# An antibody interface on a fungal ferroxidase

The target is a ferroxidase from the Dikarya fungi, possibly a single domain of it. Its site spans a face of strands, neighbouring loops and a helix bearing glutamates.

Target: MDEYHALSDKAMDDILATLEEVVETRGNTNHEVDYHSGVLTLHLGQSGTYVINKQPPNKQIWLSSPISGPKRYDYHEETRTWVYSRDNRTLDGLLSEELSTIFGEPIKFSLD

Starting antibody Fv: VH: QVQLQESGAELMKPGASVKLSCKTSGYTFTFGAIEWLKQRPGHGLEWVGEIDPRYGDTKYNEKFKGRATFTADTSSNMAYMQLSSLTTEDSAIYYCARPNLQNIFSIGYWGQGTSVTVSS VL: DIVMTQSPSSLSVSAGEKVTLSCKSSQSVLNEIINQIFLAWYQQKPGQAPKLLIYGASTRFSGVPDRFTGSGSGTDFTLTISSVQAEDLAVYYCQNSDYDTITFGAGTKLELK

Computed backbone of the complex, before any changes:
Amino acid sequence: MDEYHALSDKAMDDILATLEEVVETRGNTNHEVDYHSGVLTLHLGQSGTYVINKQPPNKQIWLSSPISGPKRYDYHEETRTWVYSRDNRTLDGLLSEELSTIFGEPIKFSLD
Amino acid sequence: QVQLQESGAELMKPGASVKLSCKTSGYTFTFGAIEWLKQRPGHGLEWVGEIDPRYGDTKYNEKFKGRATFTADTSSNMAYMQLSSLTTEDSAIYYCARPNLQNIFSIGYWGQGTSVTVSS
Amino acid sequence: DIVMTQSPSSLSVSAGEKVTLSCKSSQSVLNEIINQIFLAWYQQKPGQAPKLLIYGASTRFSGVPDRFTGSGSGTDFTLTISSVQAEDLAVYYCQNSDYDTITFGAGTKLELK
Repeated sequence: MDEYHALSDKAMDDILATLEEVVETRGNTNHEVDYHSGVLTLHLGQSGTYVINKQPPNKQIWLSSPISGPKRYDYHEETRTWVYSRDNRTLDGLLSEELSTIFGEPIKFSLD
Repeated sequence: QVQLQESGAELMKPGASVKLSCKTSGYTFTFGAIEWLKQRPGHGLEWVGEIDPRYGDTKYNEKFKGRATFTADTSSNMAYMQLSSLTTEDSAIYYCARPNLQNIFSIGYWGQGTSVTVSS
Repeated sequence: DIVMTQSPSSLSVSAGEKVTLSCKSSQSVLNEIINQIFLAWYQQKPGQAPKLLIYGASTRFSGVPDRFTGSGSGTDFTLTISSVQAEDLAVYYCQNSDYDTITFGAGTKLELK
């Protein structure tokens, strides 16, 4: 459990840092990021709302994306990545692609 | 304005397959899933499953897994549901719909429905 | 699977009356980790597709009149219509969704006297 919290907290902090920069530099008054108690909420106006949260009971990170729906990520020690087993996509890869689409320019998330 | 326009009524025989279509407009087709729902008279609403048009991922209600198949064509903004091995229990109105982007655990916009009648 | 139980199955009221519809879930639809309630209400008028009224148990969807109010928590939820209008003749469904499935109640039919 302590290892899960160390890994998941780092991932959430890295996501938050990137999102805070994106919202500050590219966002408008309808864009807002909030992080509280392991729950990150990203409001993007008409593009919708992301929720990203630690899920300690499952040792996972959960995502609800307005674009692609709900995802459940496991940490894979061999690759040091958060992966959703159903689609084999990484958390940072999905966020990079979707946020780049929403903002119309490259946005990169790195969770390593 | 968001619109989902479904194909016309279908009259089918048991054992056949039917393919229903859902044409979308007024929003970005790759933003949000396409939900498929079934409504039999007197039985309320039942979720069939969904397709994510951006990535092609699907989810099926276990009740329909193996009989229902979802596809999407992003070049024409069309989603499809094929239902095979039809029985009279499949007689229903079928809806396509999309989630509320502010809360994807709710369904924000619905097509008008397609009636499917299966009779021998 | 979660079971959504609606009551009453039907009711008949006069225009202008206050109406309260019940929806109960077999297990909590509150996700305490993210503090979200996975509960929605729909209106289906005769011959029409359903329309979203309320999401997150209490948030009105765009264009929904303020006479429609959702409330409740845990397993017990209500939809209240403060002053019923003629156009409110419909079946009302509650719905839960989790990360895997979507489930509806059986509906409550609202009739006007």

Antibody residues are prefixed H: (heavy) or L: (light) and numbered sequentially along each chain; target residues have no prefix. All structures and binding changes here are computed predictions, not observations. Each mutant is built on and compared with the incumbent, the best design so far.

## CDR-H1 and CDR-H2 at the loops and helix

H:G32D/H:T58V changes a glycine whose backbone hydrogen-bonds to those of Pro66 and Ile67, and a threonine with a backbone hydrogen bond to Arg86. The mutant scores far below the starting design, which stays. It cannot be placed reliably; aspartate may crowd the close backbone pairing, though valine could also contribute.

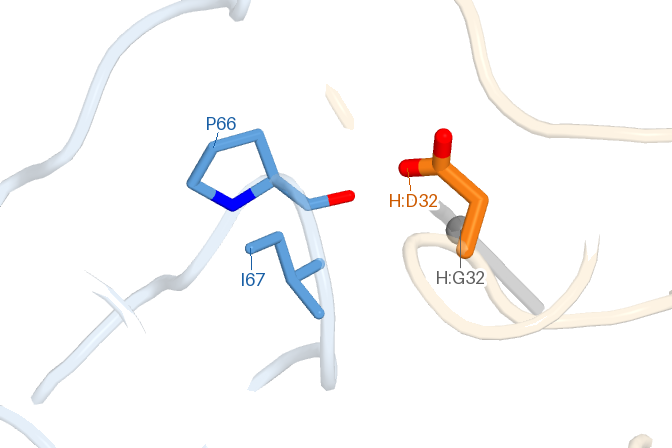
H:G32D overlaid on the earlier pose near Pro66 and Ile67, with the old residue gray, the new orange and the target blue. These views use one predicted model apiece and draw its polar contacts as dashes; the description keeps to bonds found in a majority of the models.

In H:Y55R/L:L30G, the tyrosine lies against Ser68 and Arg89 and hydrogen-bonds to Glu97 and Glu98, while the leucine has no lasting contact. Predicted affinity is higher, making this the incumbent. H:Arg55 forms salt bridges with those glutamates, which plausibly outweigh repulsion from Arg89. L:Gly30 stays clear of the target but may also matter, since neighbouring L:Asn31 gains a hydrogen bond to Gln55. H:Asp57 loses its salt bridge to Lys71.

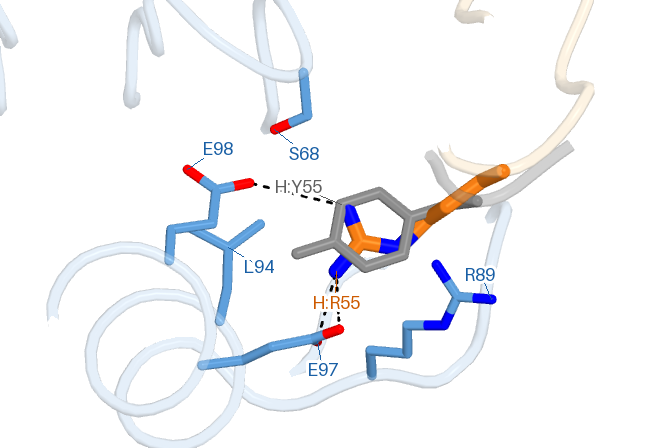
H:Y55R among Ser68, Arg89, Leu94, Glu97 and Glu98.

## CDR-H3 and CDR-L3 at the strands

H:I104V/L:D98A shortens an isoleucine resting on Ser64 and Gly69 and replaces an aspartate without persistent target contact. The modelled interface deteriorates sharply, so neither is kept. No dependable pose emerges. Valine may underfill the space, or the aspartate may support its own loop.

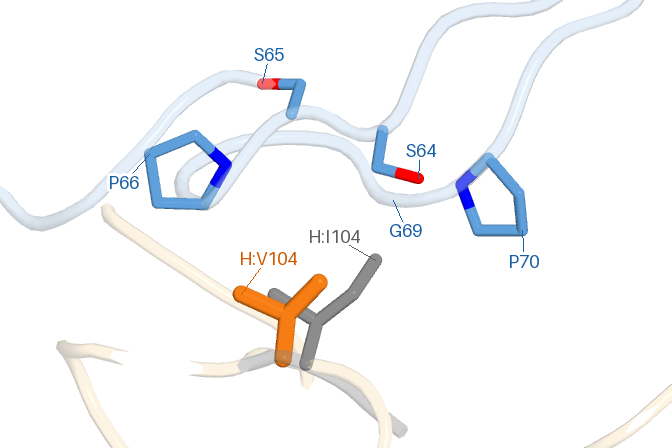
H:I104V overlaid on the earlier pose beside Ser64, Ser65, Pro66, Gly69 and Pro70.

H:Q102R/L:D100F replaces a glutamine that lies against Gly48 and hydrogen-bonds to Thr49 and the Gly45 backbone, plus an aspartate salt-bridged to Arg72. Predicted affinity is much lower, and the incumbent stands. H:Arg102 only grazes Gly45 and Thr49, and L:Phe100 meets Arg72 without offering an opposite charge. Both polar losses probably hurt.

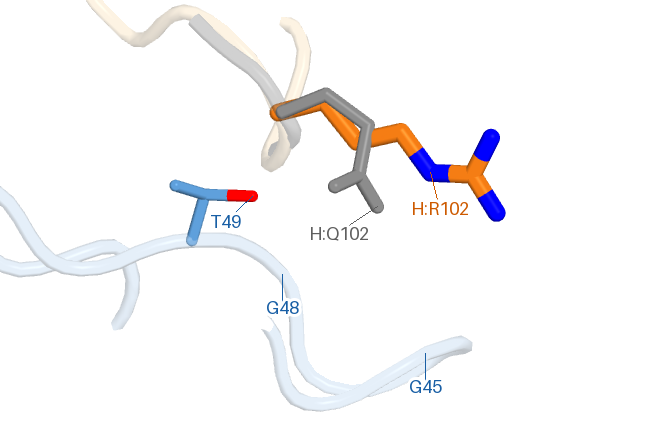
H:Q102R with Gly45, Gly48 and Thr49.

## Around Pro66, Ile67 and Ser68

H:G32D/L:D98T alters the glycine paired with Pro66 and Ile67 and the aspartate that lacks a steady partner. It scores far below the incumbent and is dropped. Its placement is uncertain, and both positions featured in earlier setbacks, so either could be responsible.

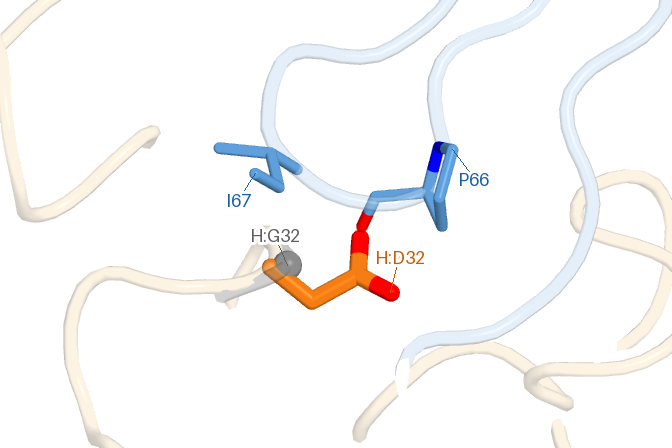
H:G32D overlaid on the earlier pose next to Pro66 and Ile67.

H:G32D/H:D52N combines that glycine mutation with removal of a charge that just brushes Ile67 and Ser68. Predicted affinity is far lower, and the pair is discarded. Again no credible pose results. H:Asp32 has now fared this way with three different partners, making it the likeliest cause, although it is never tested alone.

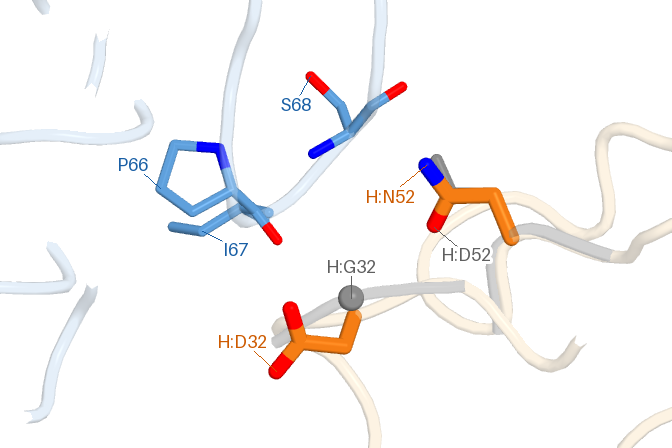
H:G32D/H:D52N overlaid on the earlier pose by Pro66, Ile67 and Ser68.

## CDR-H3 near Ser64, and the flanking heavy loops

H:T30G/H:F105Y changes a threonine that skims Ile67 and a phenylalanine lying against Ser64. The modelled interface improves, and both mutations carry forward. H:Tyr105 keeps the ring contact and adds a hydrogen bond to Ser64, while H:Ile104 now reaches Ser65. H:Gly30 remains marginal, so the added hydroxyl is the likelier explanation, though it is not isolated.

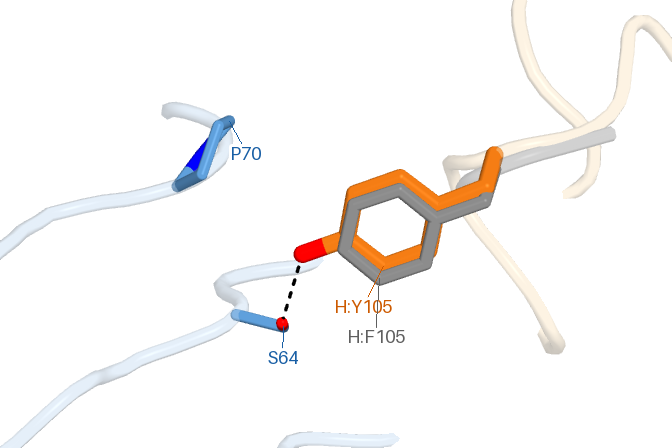
H:F105Y beside Ser64 and Pro70.

H:F31W/H:D52S enlarges a ring nestled against Ile67, Thr101 and Ile102 and shrinks the aspartate at the edge of Ser68. The mutant scores far below the incumbent and is set aside. H:Trp31 retains the ring's partners and adds Ser47, and H:Ser52 still brushes Ser68. H:Arg54 leaves Ile67 and H:Ile104 leaves Ser65, but the contacts hardly explain so large a drop.

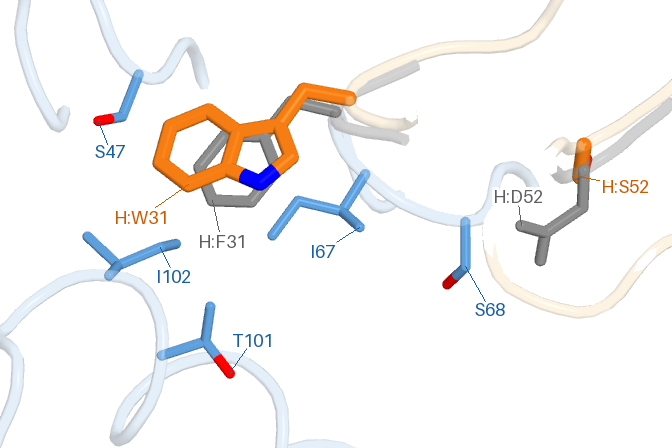
H:F31W/H:D52S with Ser47, Ile67, Ser68, Thr101 and Ile102.

In H:A33N/H:L101P, the alanine has slight contact with Ile67, while the leucine leans on Pro66 and shares a backbone hydrogen bond with Thr49. Predicted affinity is higher, giving a new incumbent. H:Asn33 hydrogen-bonds to the Ser68 backbone. H:Pro101 gives up Pro66 but keeps the Thr49 bond, and H:Ile104 and H:Lys59 settle against Pro70 and Arg86 respectively. The new bond, a stiffer CDR-H3, or both may account for the gain.

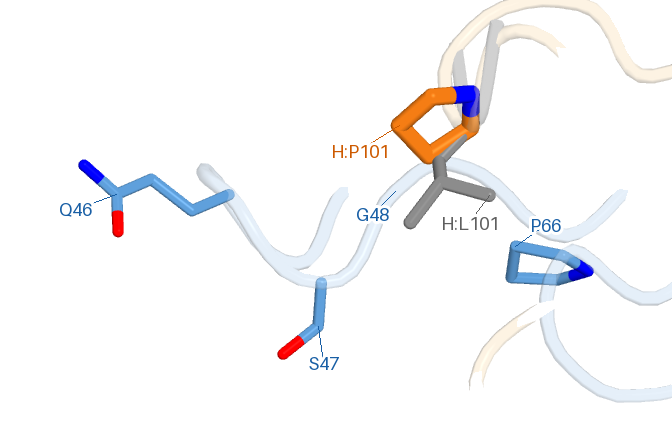
H:L101P near Gln46, Ser47, Gly48 and Pro66.

## Ile67 and the acidic helix

H:G32A/H:R54K adds a methyl group to the backbone-paired glycine and replaces an arginine that contacts Ile67, salt-bridges Glu97 and hydrogen-bonds to Thr101. This scores below the incumbent, which remains. H:Ala32 loses the backbone bonds to Pro66 and Ile67, and H:Lys54 keeps only the salt bridge. Even a small side chain may obstruct position 32, and charge alone seems not to reproduce arginine's role.

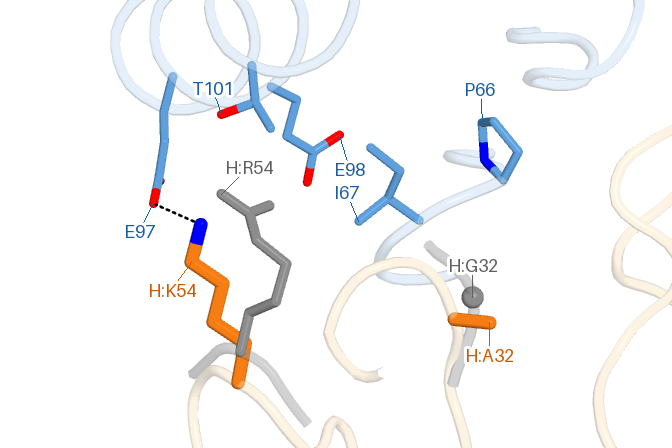
H:G32A/H:R54K with Pro66, Ile67, Glu97, Glu98 and Thr101.

H:F31A/H:R54N removes the ring against Ile67, Thr101 and Ile102, together with the arginine linking Ile67 to the helix. The modelled interface deteriorates, and neither is retained. Both replacements make only glancing contact, and H:Gly32 loses its backbone bonds. The larger side chains may help seat that pairing.

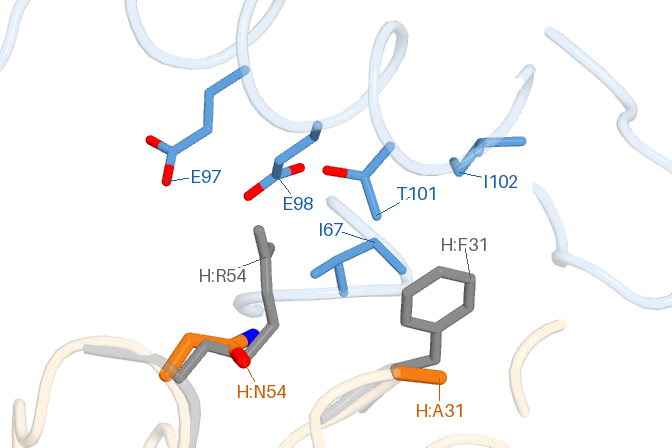
H:F31A/H:R54N facing Ile67, Glu97, Glu98, Thr101 and Ile102.

H:F31I/H:R54H puts bulkier replacements than those at the same two positions. Predicted affinity is lower than the incumbent's, so they are dropped too. H:Ile31 merely skims Pro66 and Ile67, H:His54 scarcely reaches Glu97, and H:Gly32 loses its bond to Pro66. Hydrophobicity apparently cannot replace the ring's reach, and histidine is shorter than arginine and mostly neutral.

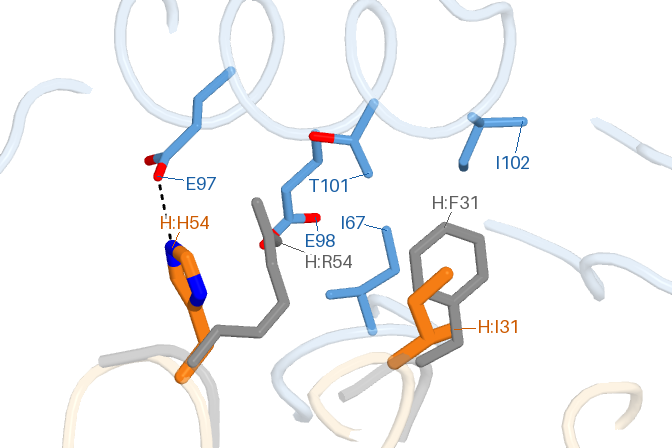
H:F31I/H:R54H amid Ile67, Glu97, Glu98, Thr101 and Ile102.

H:F31V/H:R55F exchanges the same ring and the arginine salt-bridged to Glu97 and Glu98. It scores far below the incumbent and is not kept. H:Val31 falls short of the helix, H:Phe55 retains only Arg89, and H:Asn33 loses its Ser68 bond. Unlike tyrosine or arginine, phenylalanine cannot hydrogen-bond to the glutamates, which probably compounds the loss at position 31.

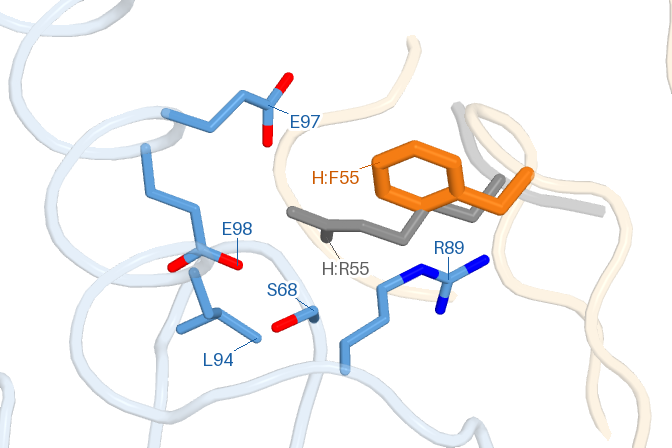
H:R55F surrounded by Ser68, Arg89, Leu94, Glu97 and Glu98.

## Arg86 and Val51

H:K59D/L:Q36F reverses the charge of a lysine lying against the similarly positive Arg86 and replaces a glutamine that grazes Val51. Predicted affinity is much lower, and the incumbent holds. The mutant has no trustworthy pose, so contacts cannot explain why a seemingly complementary charge and a larger hydrophobe fare poorly together.

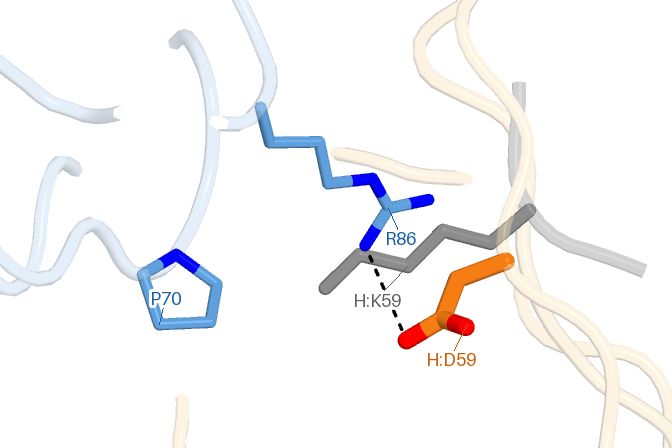
H:K59D near Pro70 and Arg86.

## The resulting complex

The best design carries H:T30G/H:A33N/H:Y55R/H:L101P/H:F105Y/L:L30G. It scores far above the start, with a confidently predicted interface.

Its sequence: VH: QVQLQESGAELMKPGASVKLSCKTSGYTFGFGNIEWLKQRPGHGLEWVGEIDPRRGDTKYNEKFKGRATFTADTSSNMAYMQLSSLTTEDSAIYYCARPNPQNIYSIGYWGQGTSVTVSS VL: DIVMTQSPSSLSVSAGEKVTLSCKSSQSVGNEIINQIFLAWYQQKPGQAPKLLIYGASTRFSGVPDRFTGSGSGTDFTLTISSVQAEDLAVYYCQNSDYDTITFGAGTKLELK

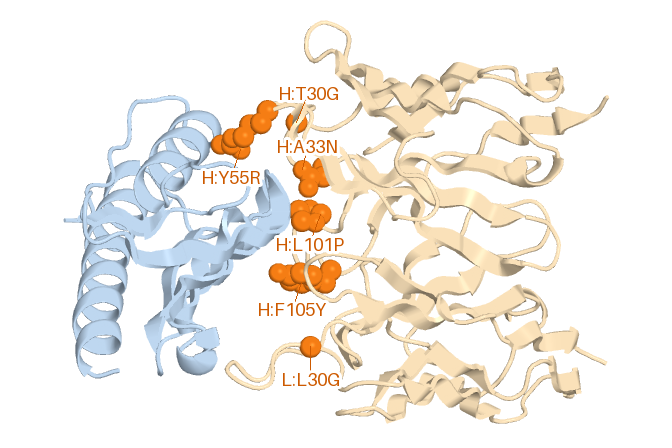
The final complex, with target pale blue, antibody pale orange and side chains that differ from the start as orange spheres.

## What the target wants

With the caveat that mutations came in pairs, the predictions favor phenylalanine at H:31 against Ile67, Thr101 and Ile102, glycine at H:32 to pair with the Pro66 and Ile67 backbone, and asparagine at H:33 for Ser68. The helix glutamates suit long, positive arginines at H:54 and H:55.

Along the strands, the favored set is H:Pro101 and H:Gln102 for hydrogen bonds to Thr49, H:Ile104 for close packing, H:Tyr105 for its bond to Ser64, and L:Asp100 opposite Arg72. L:Ile33, L:Ile34 and L:Tyr99 supply hydrophobic contacts but remain untested.

The predictions argue against any side chain at H:32, especially aspartate, against smaller residues at H:31 or H:54, and against trading polar partners for phenylalanine at H:55 or L:100. Neither added bulk nor an apparent charge match guarantees a gain, and residues with little target contact, such as L:Asp98, should not be assumed free to change.